User: The target is a DUF1902 domain-containing protein from Rhodoferax sp.: MYRVGFPGWKIAARAGFPLHLRVAVHHDPEVDVYWATSTDLRGLVVEAKTMDALVNEVQCGIDTLLEDMFPSSAPIQPVTDLRIDRSVCAA

The starting nanobody, numbered sequentially, is: QVQLVESGGGLVQVGGSLRLSCVVSGSVDIFSKMGWYRQAPGKRREMVADINYLGSTDYAGSVKGRFTISRDNAKKTSYLQMNNVKPEDTGVYYCRLLSEGAYWGQGTQVTVSS

Predicted complex (target, then binder):
């Protein structure tokens, strides 16, 4: 699969190549929320109180950003690789 | 390096008004959400207000109708206008930025006196 954010990835996406992206998941213990970002897809920043809600926010955020980048195209649905930061999870 | 600097805290009389400011400095390209939280002694830090990059706002029920959050993207600043303050509004107010990370300011004290 071609990585989102790697040089030429937009060409690969338009050509129908399978895509993937990495999303880092963190926990903010001060306010007990999970938040997620991606170095592969700049602008993806979401948060939620539960992991279930966070996964939904990640998917919705990805869909929104990709629709903005590819407004006339068929939907682009990359495989998401969630990477959970092991530093803290004590909710 | 990202730094958040709060200002505008202090002593205010019940029913009065106070405006808090939070300026973001450093290399930050993405501003997803800016917010204000507060912490009274012996309590957990609680959300007061937040505002996303589209200008959509959310407020804690206890401050709705009295506090207003706003942001100035050109100045990388968020504001919390506190009107009709009450004794229960006393606490340390923290600015929060959700960007490529979750960032906090050092906090500014707000004390409501009768």
């Amino acid at each position: 699969m071609y990585r989102v954010g790697f040089p030429g990835w937009k060409i690969a996406a338009r050509a129908g190549f399978p895509l993937h992206l990495r999303v880092a998941v963190h926990h903010d213990p001060e306010v007990d929320v999970y938040w997620a970002t991606s170095t592969d897809l700049r602008g993806l920043v979401v948060e939620a109180k539960t992991m279930d809600a966070l996964v939904n926010e990640v998917q919705c955020g990805i869909d929104t950003l990709l629709e903005d980048m590819f407004p006339s195209s068929a939907p682009i649905q990359p495989v998401t690789d969630l990477r959970i930061d092991r530093s803290v999870c004590a909710a | 390096q990202v730094q958040l600097v709060e200002s505008g805290g202090g002593l205010v009389q019940v029913g009065g008004s106070l405006r808090l400011s939070c300026v973001v400095s450093g290399s930050v390209d993405i501003f997803s959400k800016m917010g204000w939280y507060r912490q009274a002694p012996g309590k957990r830090r609680e959300m007061v207000a937040d505002i996303n990059y589209l200008g959509s706002t959310d407020y804690a029920g206890s401050v709705k109708g009295r506090f207003t959050i706003s942001r100035d993207n050109a100045k990388k600043t968020s504001y919390l206008q506190m009107n009709n303050v009450k004794p229960e509004d006393t606490g340390v107010y923290y600015c929060r930025l959700l960007s490529e990370g979750a960032y906090w300011g050092q906090g500014t004290q707000v004390t409501v006196s009768s």

How does it sit?

Expert: Its Lys33 and Arg96 form salt bridges with target Glu47, and its Asp50 lies near that same acid. Other salt bridges join binder Arg96 to target Asp28, Asp29 to target Arg42, and Arg45 to target Glu30. In CDR3, Leu98 and Ala102 lie against target Trp35, while framework Tyr37 and Trp104 cover target Val31. All structures and outcomes here are predictions, with no affinity measurements behind them.

User: What happens with the binder mutations phenylalanine 31 to threonine, lysine 33 to leucine, aspartate 58 to asparagine and alanine 102 to valine?

Expert: They are expected to enhance affinity, giving a new running best. In CDR1, position 31 now reaches target Gly43, and Leu33 trades a salt bridge for packing against target Val45 and Glu47. Binder Tyr37 gains a hydrogen bond to that glutamate, perhaps compensating.

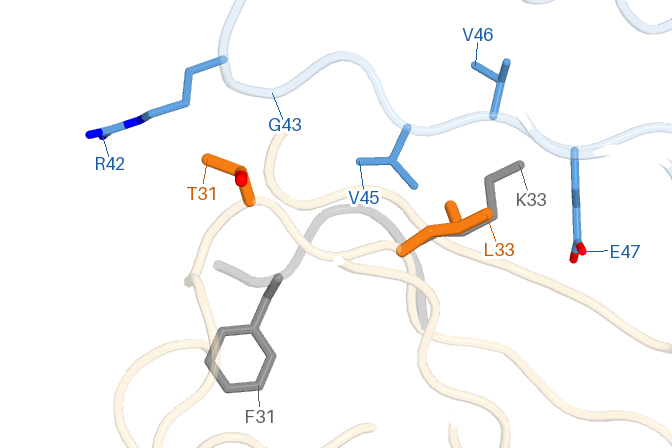
Phenylalanine 31 to threonine and lysine 33 to leucine near target Gly43, Val45 and Glu47, with old side chains gray and overlaid on the new pose, new ones orange and target residues blue. Only one of the repeated predictions is pictured each time, with dashes for its possible hydrogen bonds; the text goes by what most predictions agree on, which may be fewer bonds.

User: And tyrosine 53 to phenylalanine with leucine 98 to asparagine?

Expert: This scores above the running best and replaces it. CDR2 position 53 keeps its contacts with target Gly43 and Leu65. Asn98 still rests on target Trp35 and Val45, but its amide adds a hydrogen bond to target Glu47, a plausible source of the gain.

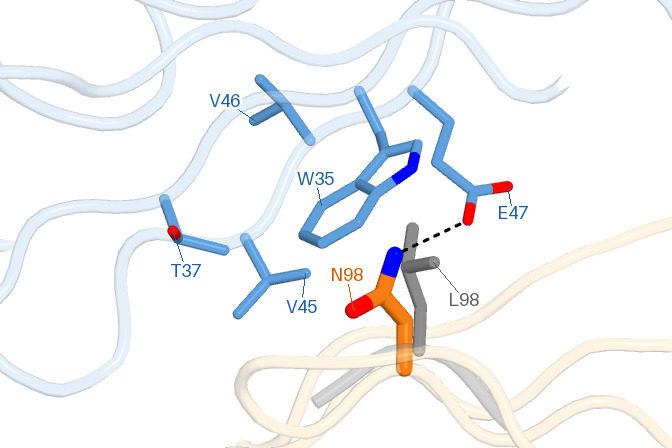
Leucine 98 to asparagine beside target Trp35, Val45 and Glu47.

User: Phenylalanine 53 to methionine, leucine 54 to tyrosine, glutamate 100 to aspartate and glycine 101 to glutamine?

Expert: They are predicted to be harmless, and the running best stays. Met53 loses the ring's contacts, Tyr54 remains on the target helix at Leu65, and Asp100 gains a hydrogen bond to target Thr37. These effects may cancel.

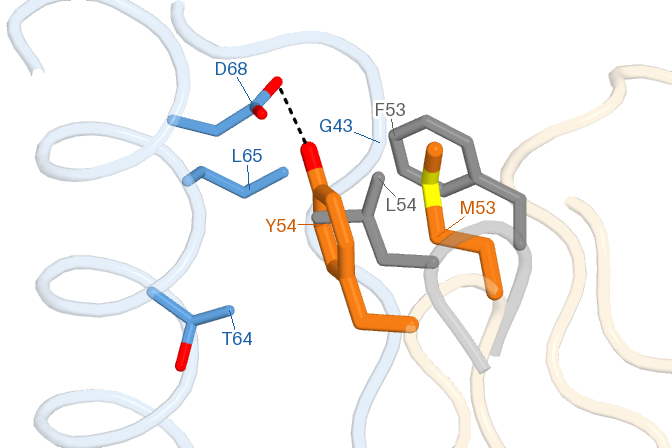
Leucine 54 to tyrosine and phenylalanine 53 to methionine near target Gly43, Thr64 and Leu65.

User: What about glutamate 100 to tryptophan and valine 102 to tryptophan?

Expert: The pair scores far below the running best. Where both positions made only glancing contacts, Trp100 meets target Thr39 and Trp102 covers target Asp28 and Trp35. These contacts do not explain the drop.

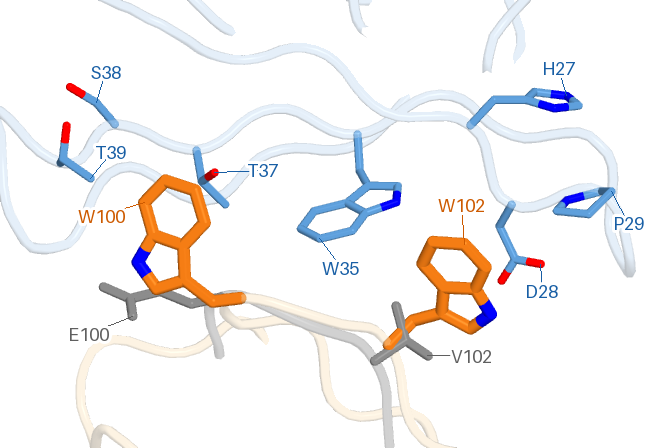
Valine 102 to tryptophan and glutamate 100 to tryptophan near target Asp28, Trp35 and Thr39.

User: Glutamate 100 to asparagine and valine 102 to serine?

Expert: This is a much poorer predicted binder. Both old residues grazed target Trp35, but the variant has no reliable placement to compare.

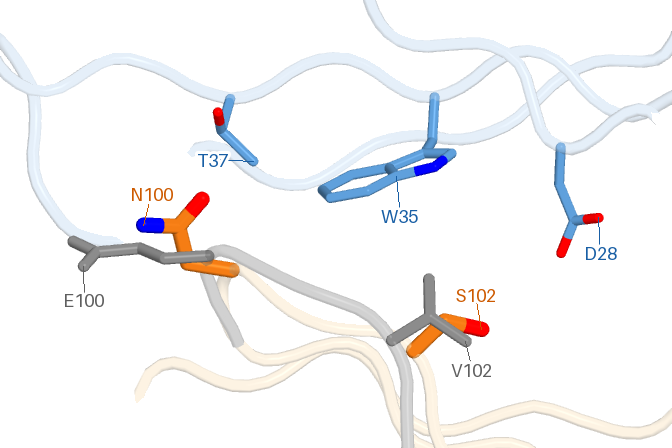
Glutamate 100 to asparagine and valine 102 to serine near target Asp28 and Trp35.

User: Serine 32 to alanine, serine 56 to phenylalanine, glutamate 100 to tryptophan and valine 102 to tryptophan?

Expert: This step is predicted to stabilize the complex and becomes the running best. Phe56 makes a new contact with target Thr64, Trp100 spreads across target Thr37, Ser38 and Thr39, and Trp102 covers target Asp28 and Trp35. The tryptophans alone fared badly, so the additions matter. Phe56 is the likelier contributor, since Ala32 makes no steady contact.

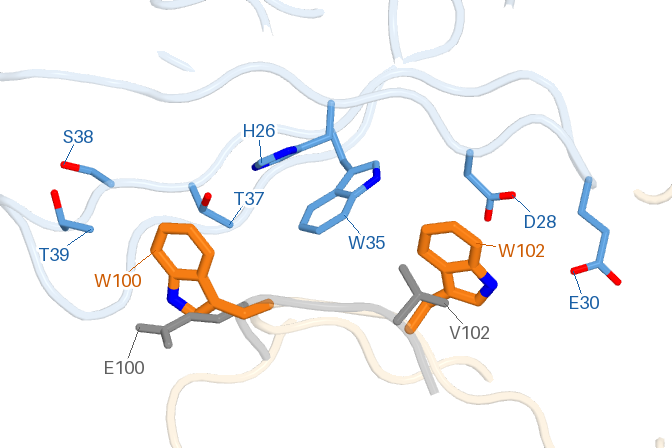
Glutamate 100 to tryptophan and valine 102 to tryptophan near target Asp28, Trp35 and Thr37 to Thr39.

User: Leucine 33 to lysine, phenylalanine 56 to serine, asparagine 58 to alanine and tryptophan 102 to serine?

Expert: They are expected to reduce affinity sharply. The pose shifts, and although Lys33 pairs with target Glu57, Ala58 loses asparagine's hydrogen bond to it. The small serines also give up packing on target Thr64 and Trp35.

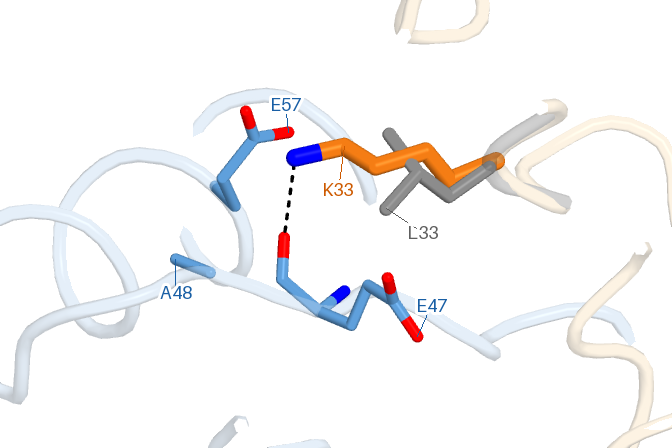
Leucine 33 to lysine near target Glu47 and Glu57, with the old binder overlaid on the new pose.

User: Threonine 31 to arginine, leucine 54 to tryptophan, phenylalanine 56 to isoleucine and asparagine 58 to histidine?

Expert: These are predicted to be very harmful. Ile56 and His58 keep their partners, but Arg31 only skims target Arg42 and Gly43, bringing like charges close. Trp54 takes up target Gly43 and Leu65 while binder Phe53 loses both, suggesting crowding.

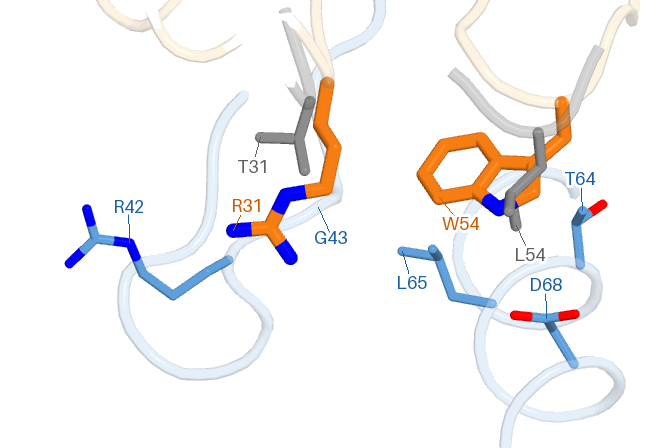
Leucine 54 to tryptophan and threonine 31 to arginine near target Arg42, Gly43 and Leu65.

User: Isoleucine 30 to aspartate, phenylalanine 53 to tyrosine, asparagine 98 to leucine and tryptophan 102 to alanine?

Expert: The variant scores far below the running best. Asp30 gains a salt bridge to target Arg42, but Leu98 cannot hydrogen-bond to target Glu47, and little Ala102 hardly reaches target Trp35. The CDR3 losses probably dominate.

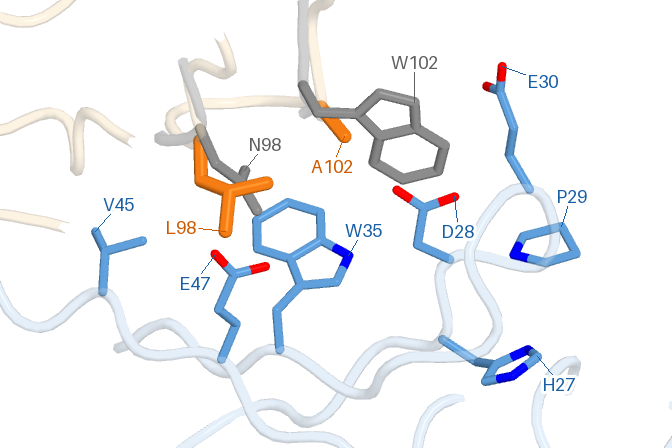
Asparagine 98 to leucine and tryptophan 102 to alanine near target Trp35 and Glu47.

User: Leucine 54 to serine, asparagine 98 to histidine, serine 99 to asparagine and tryptophan 102 to valine?

Expert: Predicted affinity falls steeply, and no dependable pose emerges. Shrinking side chains that lay on target Leu65 and Trp35 may contribute.

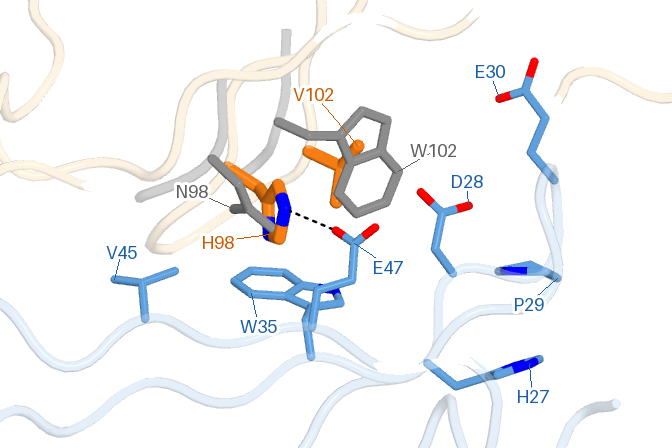
Asparagine 98 to histidine and tryptophan 102 to valine near target Trp35 and Glu47.

User: Threonine 31 to histidine, asparagine 98 to leucine, tryptophan 100 to aspartate and tryptophan 102 to alanine?

Expert: They are predicted to destabilize the complex greatly. His31 adds a hydrogen bond to target Arg42, which apparently cannot offset losing the broad tryptophan surfaces and position 98's bond to target Glu47.

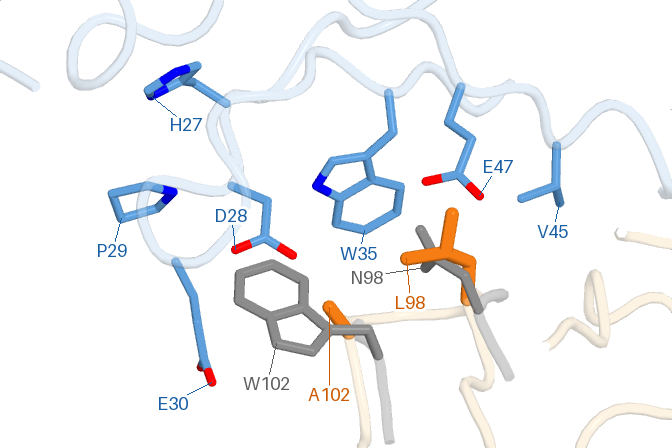
Asparagine 98 to leucine and tryptophan 102 to alanine beside target Asp28, Trp35 and Glu47.

User: Phenylalanine 56 to aspartate and asparagine 98 to leucine?

Expert: That makes a much poorer predicted binder, even with both tryptophans retained. Asp56 scarcely meets target Thr64, where the ring used to rest, and Leu98 loses the bond to target Glu47. Either could be responsible.

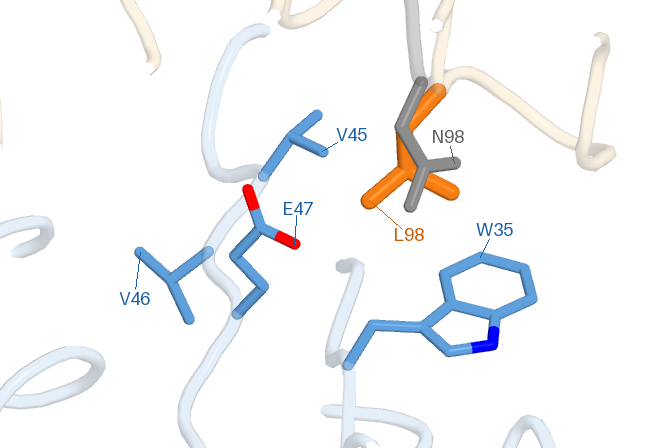
Asparagine 98 to leucine near target Trp35, Val45 and Glu47.

User: Phenylalanine 53 to isoleucine, leucine 54 to phenylalanine, phenylalanine 56 to leucine and arginine 96 to tyrosine?

Expert: These score far below the running best, with no trustworthy pose. The CDR2 replacements stay hydrophobic, but tyrosine lacks the charge that bridged target Asp28 and Glu47, making it a reasonable suspect.

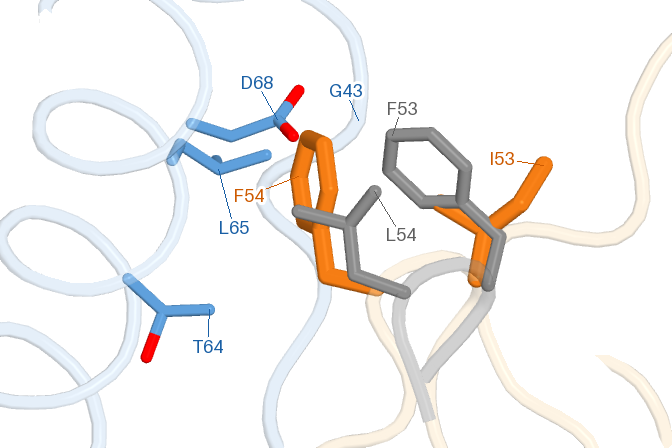
Leucine 54 to phenylalanine and phenylalanine 53 to isoleucine, overlaid on the earlier pose near target Gly43, Thr64 and Leu65.

User: Leucine 54 to isoleucine, asparagine 98 to glutamine, serine 99 to valine and tryptophan 100 to leucine?

Expert: A large loss of affinity is expected. Glutamine's longer reach might spoil the fit at target Glu47, but the placement is too uncertain to tell.

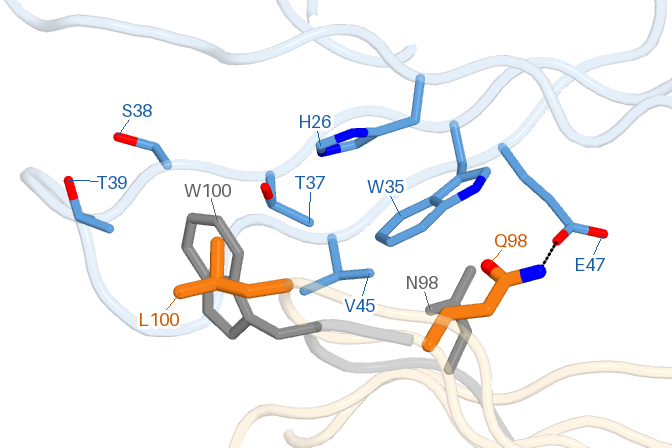
Asparagine 98 to glutamine and tryptophan 100 to leucine near target Trp35, Thr37 and Glu47.

User: Leucine 33 to methionine, leucine 54 to tyrosine, arginine 96 to tyrosine and tryptophan 100 to tyrosine?

Expert: The set is predicted to be very harmful and yields no convincing pose. Tyr54 was tolerated in another combination, while the charge at binder position 96 is again missing.

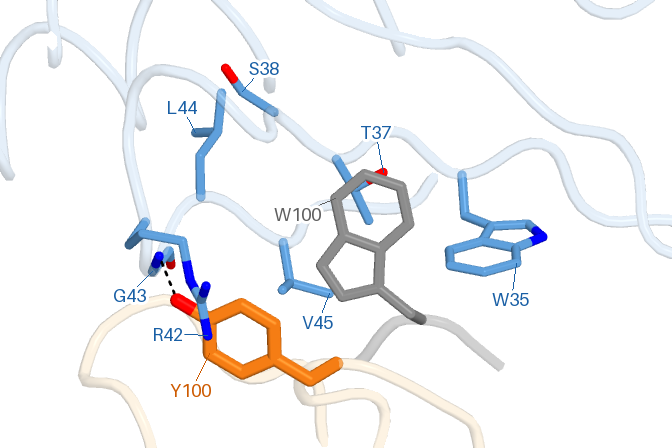
Tryptophan 100 to tyrosine near target Trp35, Thr37 and Ser38.

User: Leucine 54 to valine and serine 99 to threonine?

Expert: They score about level with the running best, which stays. Val54 preserves leucine's contacts with target Thr64, Leu65 and Asp68, so a smaller hydrophobic group seems sufficient. Thr99 merely brushes target Val45.

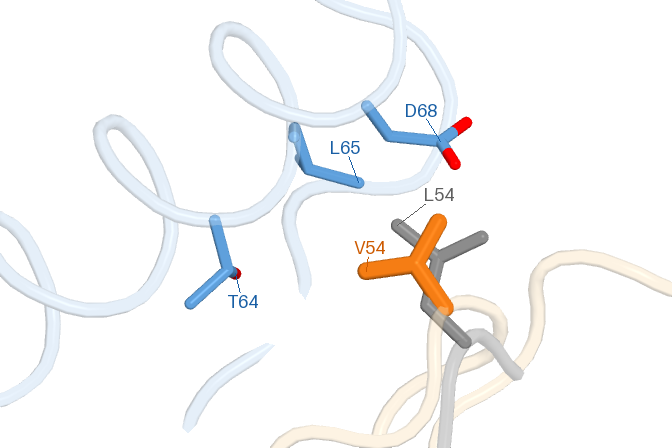
Leucine 54 to valine against target Thr64, Leu65 and Asp68.

User: Asparagine 58 to histidine, asparagine 98 to leucine, tryptophan 100 to tyrosine and tryptophan 102 to tyrosine?

Expert: This is a far poorer predicted binder. His58 and Tyr102 keep their partners, but Tyr100 loses hold of target Thr37 to Thr39, and Leu98 again forfeits the hydrogen bond. An aromatic ring at 100 does not seem enough.

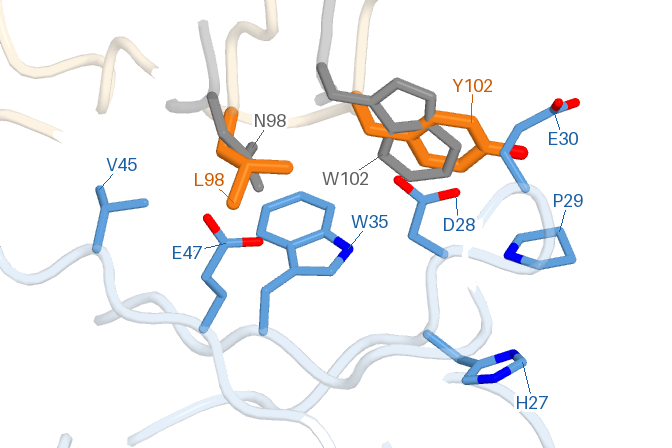
Tryptophan 102 to tyrosine and asparagine 98 to leucine near target Asp28, Trp35 and Glu47.

User: Aspartate 29 to glutamate, arginine 96 to lysine, tryptophan 100 to glutamine and tryptophan 102 to asparagine?

Expert: They are expected to reduce affinity greatly, leaving no reliable pose. The salt-bridging positions keep their charges but change shape, and both large rings disappear, so the cause is unresolved.

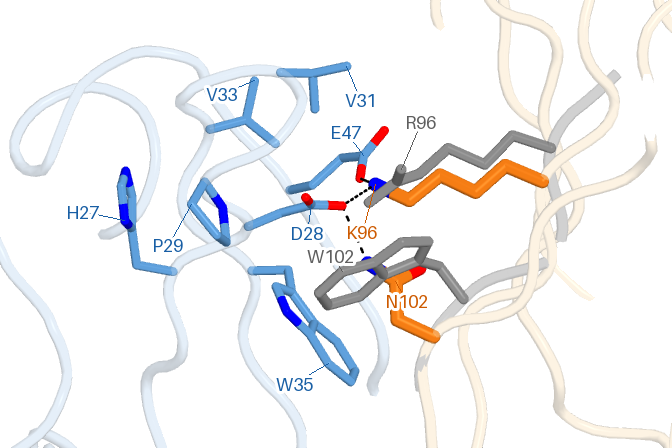
Arginine 96 to lysine and tryptophan 102 to asparagine near target Asp28, Trp35 and Glu47.

User: Isoleucine 30 to leucine, leucine 33 to serine, phenylalanine 56 to aspartate and tryptophan 102 to arginine?

Expert: These are predicted to destabilize the complex severely. Ser33 hydrogen-bonds to target Glu47 and Arg102 pairs with target Asp28, but the pose shifts, carrying Leu30 onto the target helix. Position 56 loses target Thr64, and binder Asp29 parts from target Arg42.

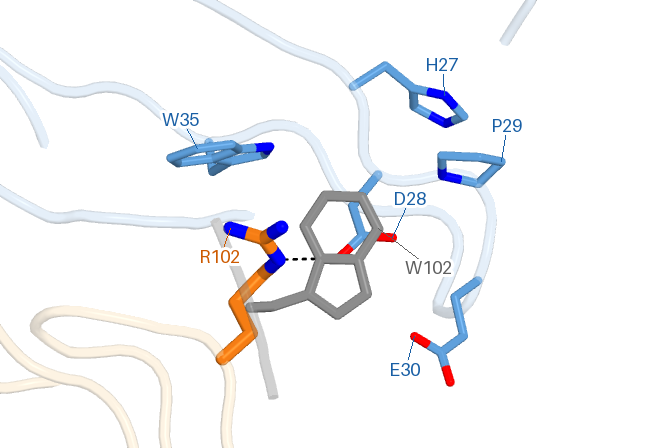
Tryptophan 102 to arginine near target Asp28 and Trp35.

User: Which design is best overall?

Expert: The one from the sixth step, which also carries the mutations of the first two. It scores far above the start, with a moderately confident predicted interface: QVQLVESGGGLVQVGGSLRLSCVVSGSVDITALMGWYRQAPGKRREMVADINFLGFTNYAGSVKGRFTISRDNAKKTSYLQMNNVKPEDTGVYYCRLNSWGWYWGQGTQVTVSS

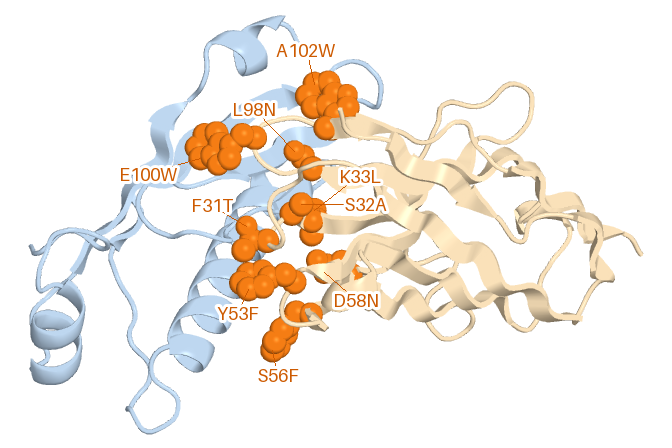
The final complex, with the target pale blue, the binder pale orange and side chains that differ from the start as orange spheres.

User: What does this target want from a binder?

Expert: The predictions favor hydrophobic packing around a polar anchor, though mutations came in groups and individual roles are inferred. At the anchor, binder Arg96 bridges target Asp28 and Glu47, while Asn98 and Tyr37 hydrogen-bond to that glutamate and Leu33 packs alongside. At target Arg42 and Gly43, binder Asp29 supplies an opposite charge and Thr31 a compact side chain.

The target helix suits binder Phe53, leucine or valine at 54, and Phe56, with Asn58 bonding to target Glu57. Binder Trp100 and Trp102 cover the target's Thr37 to Thr39 stretch and Trp35, but help only alongside Phe56 and Ala32.

The predictions argue against replacing Arg96 or Asn98, putting small polar residues at 33 or 56, or shrinking those tryptophans, even when a new salt bridge appears in exchange.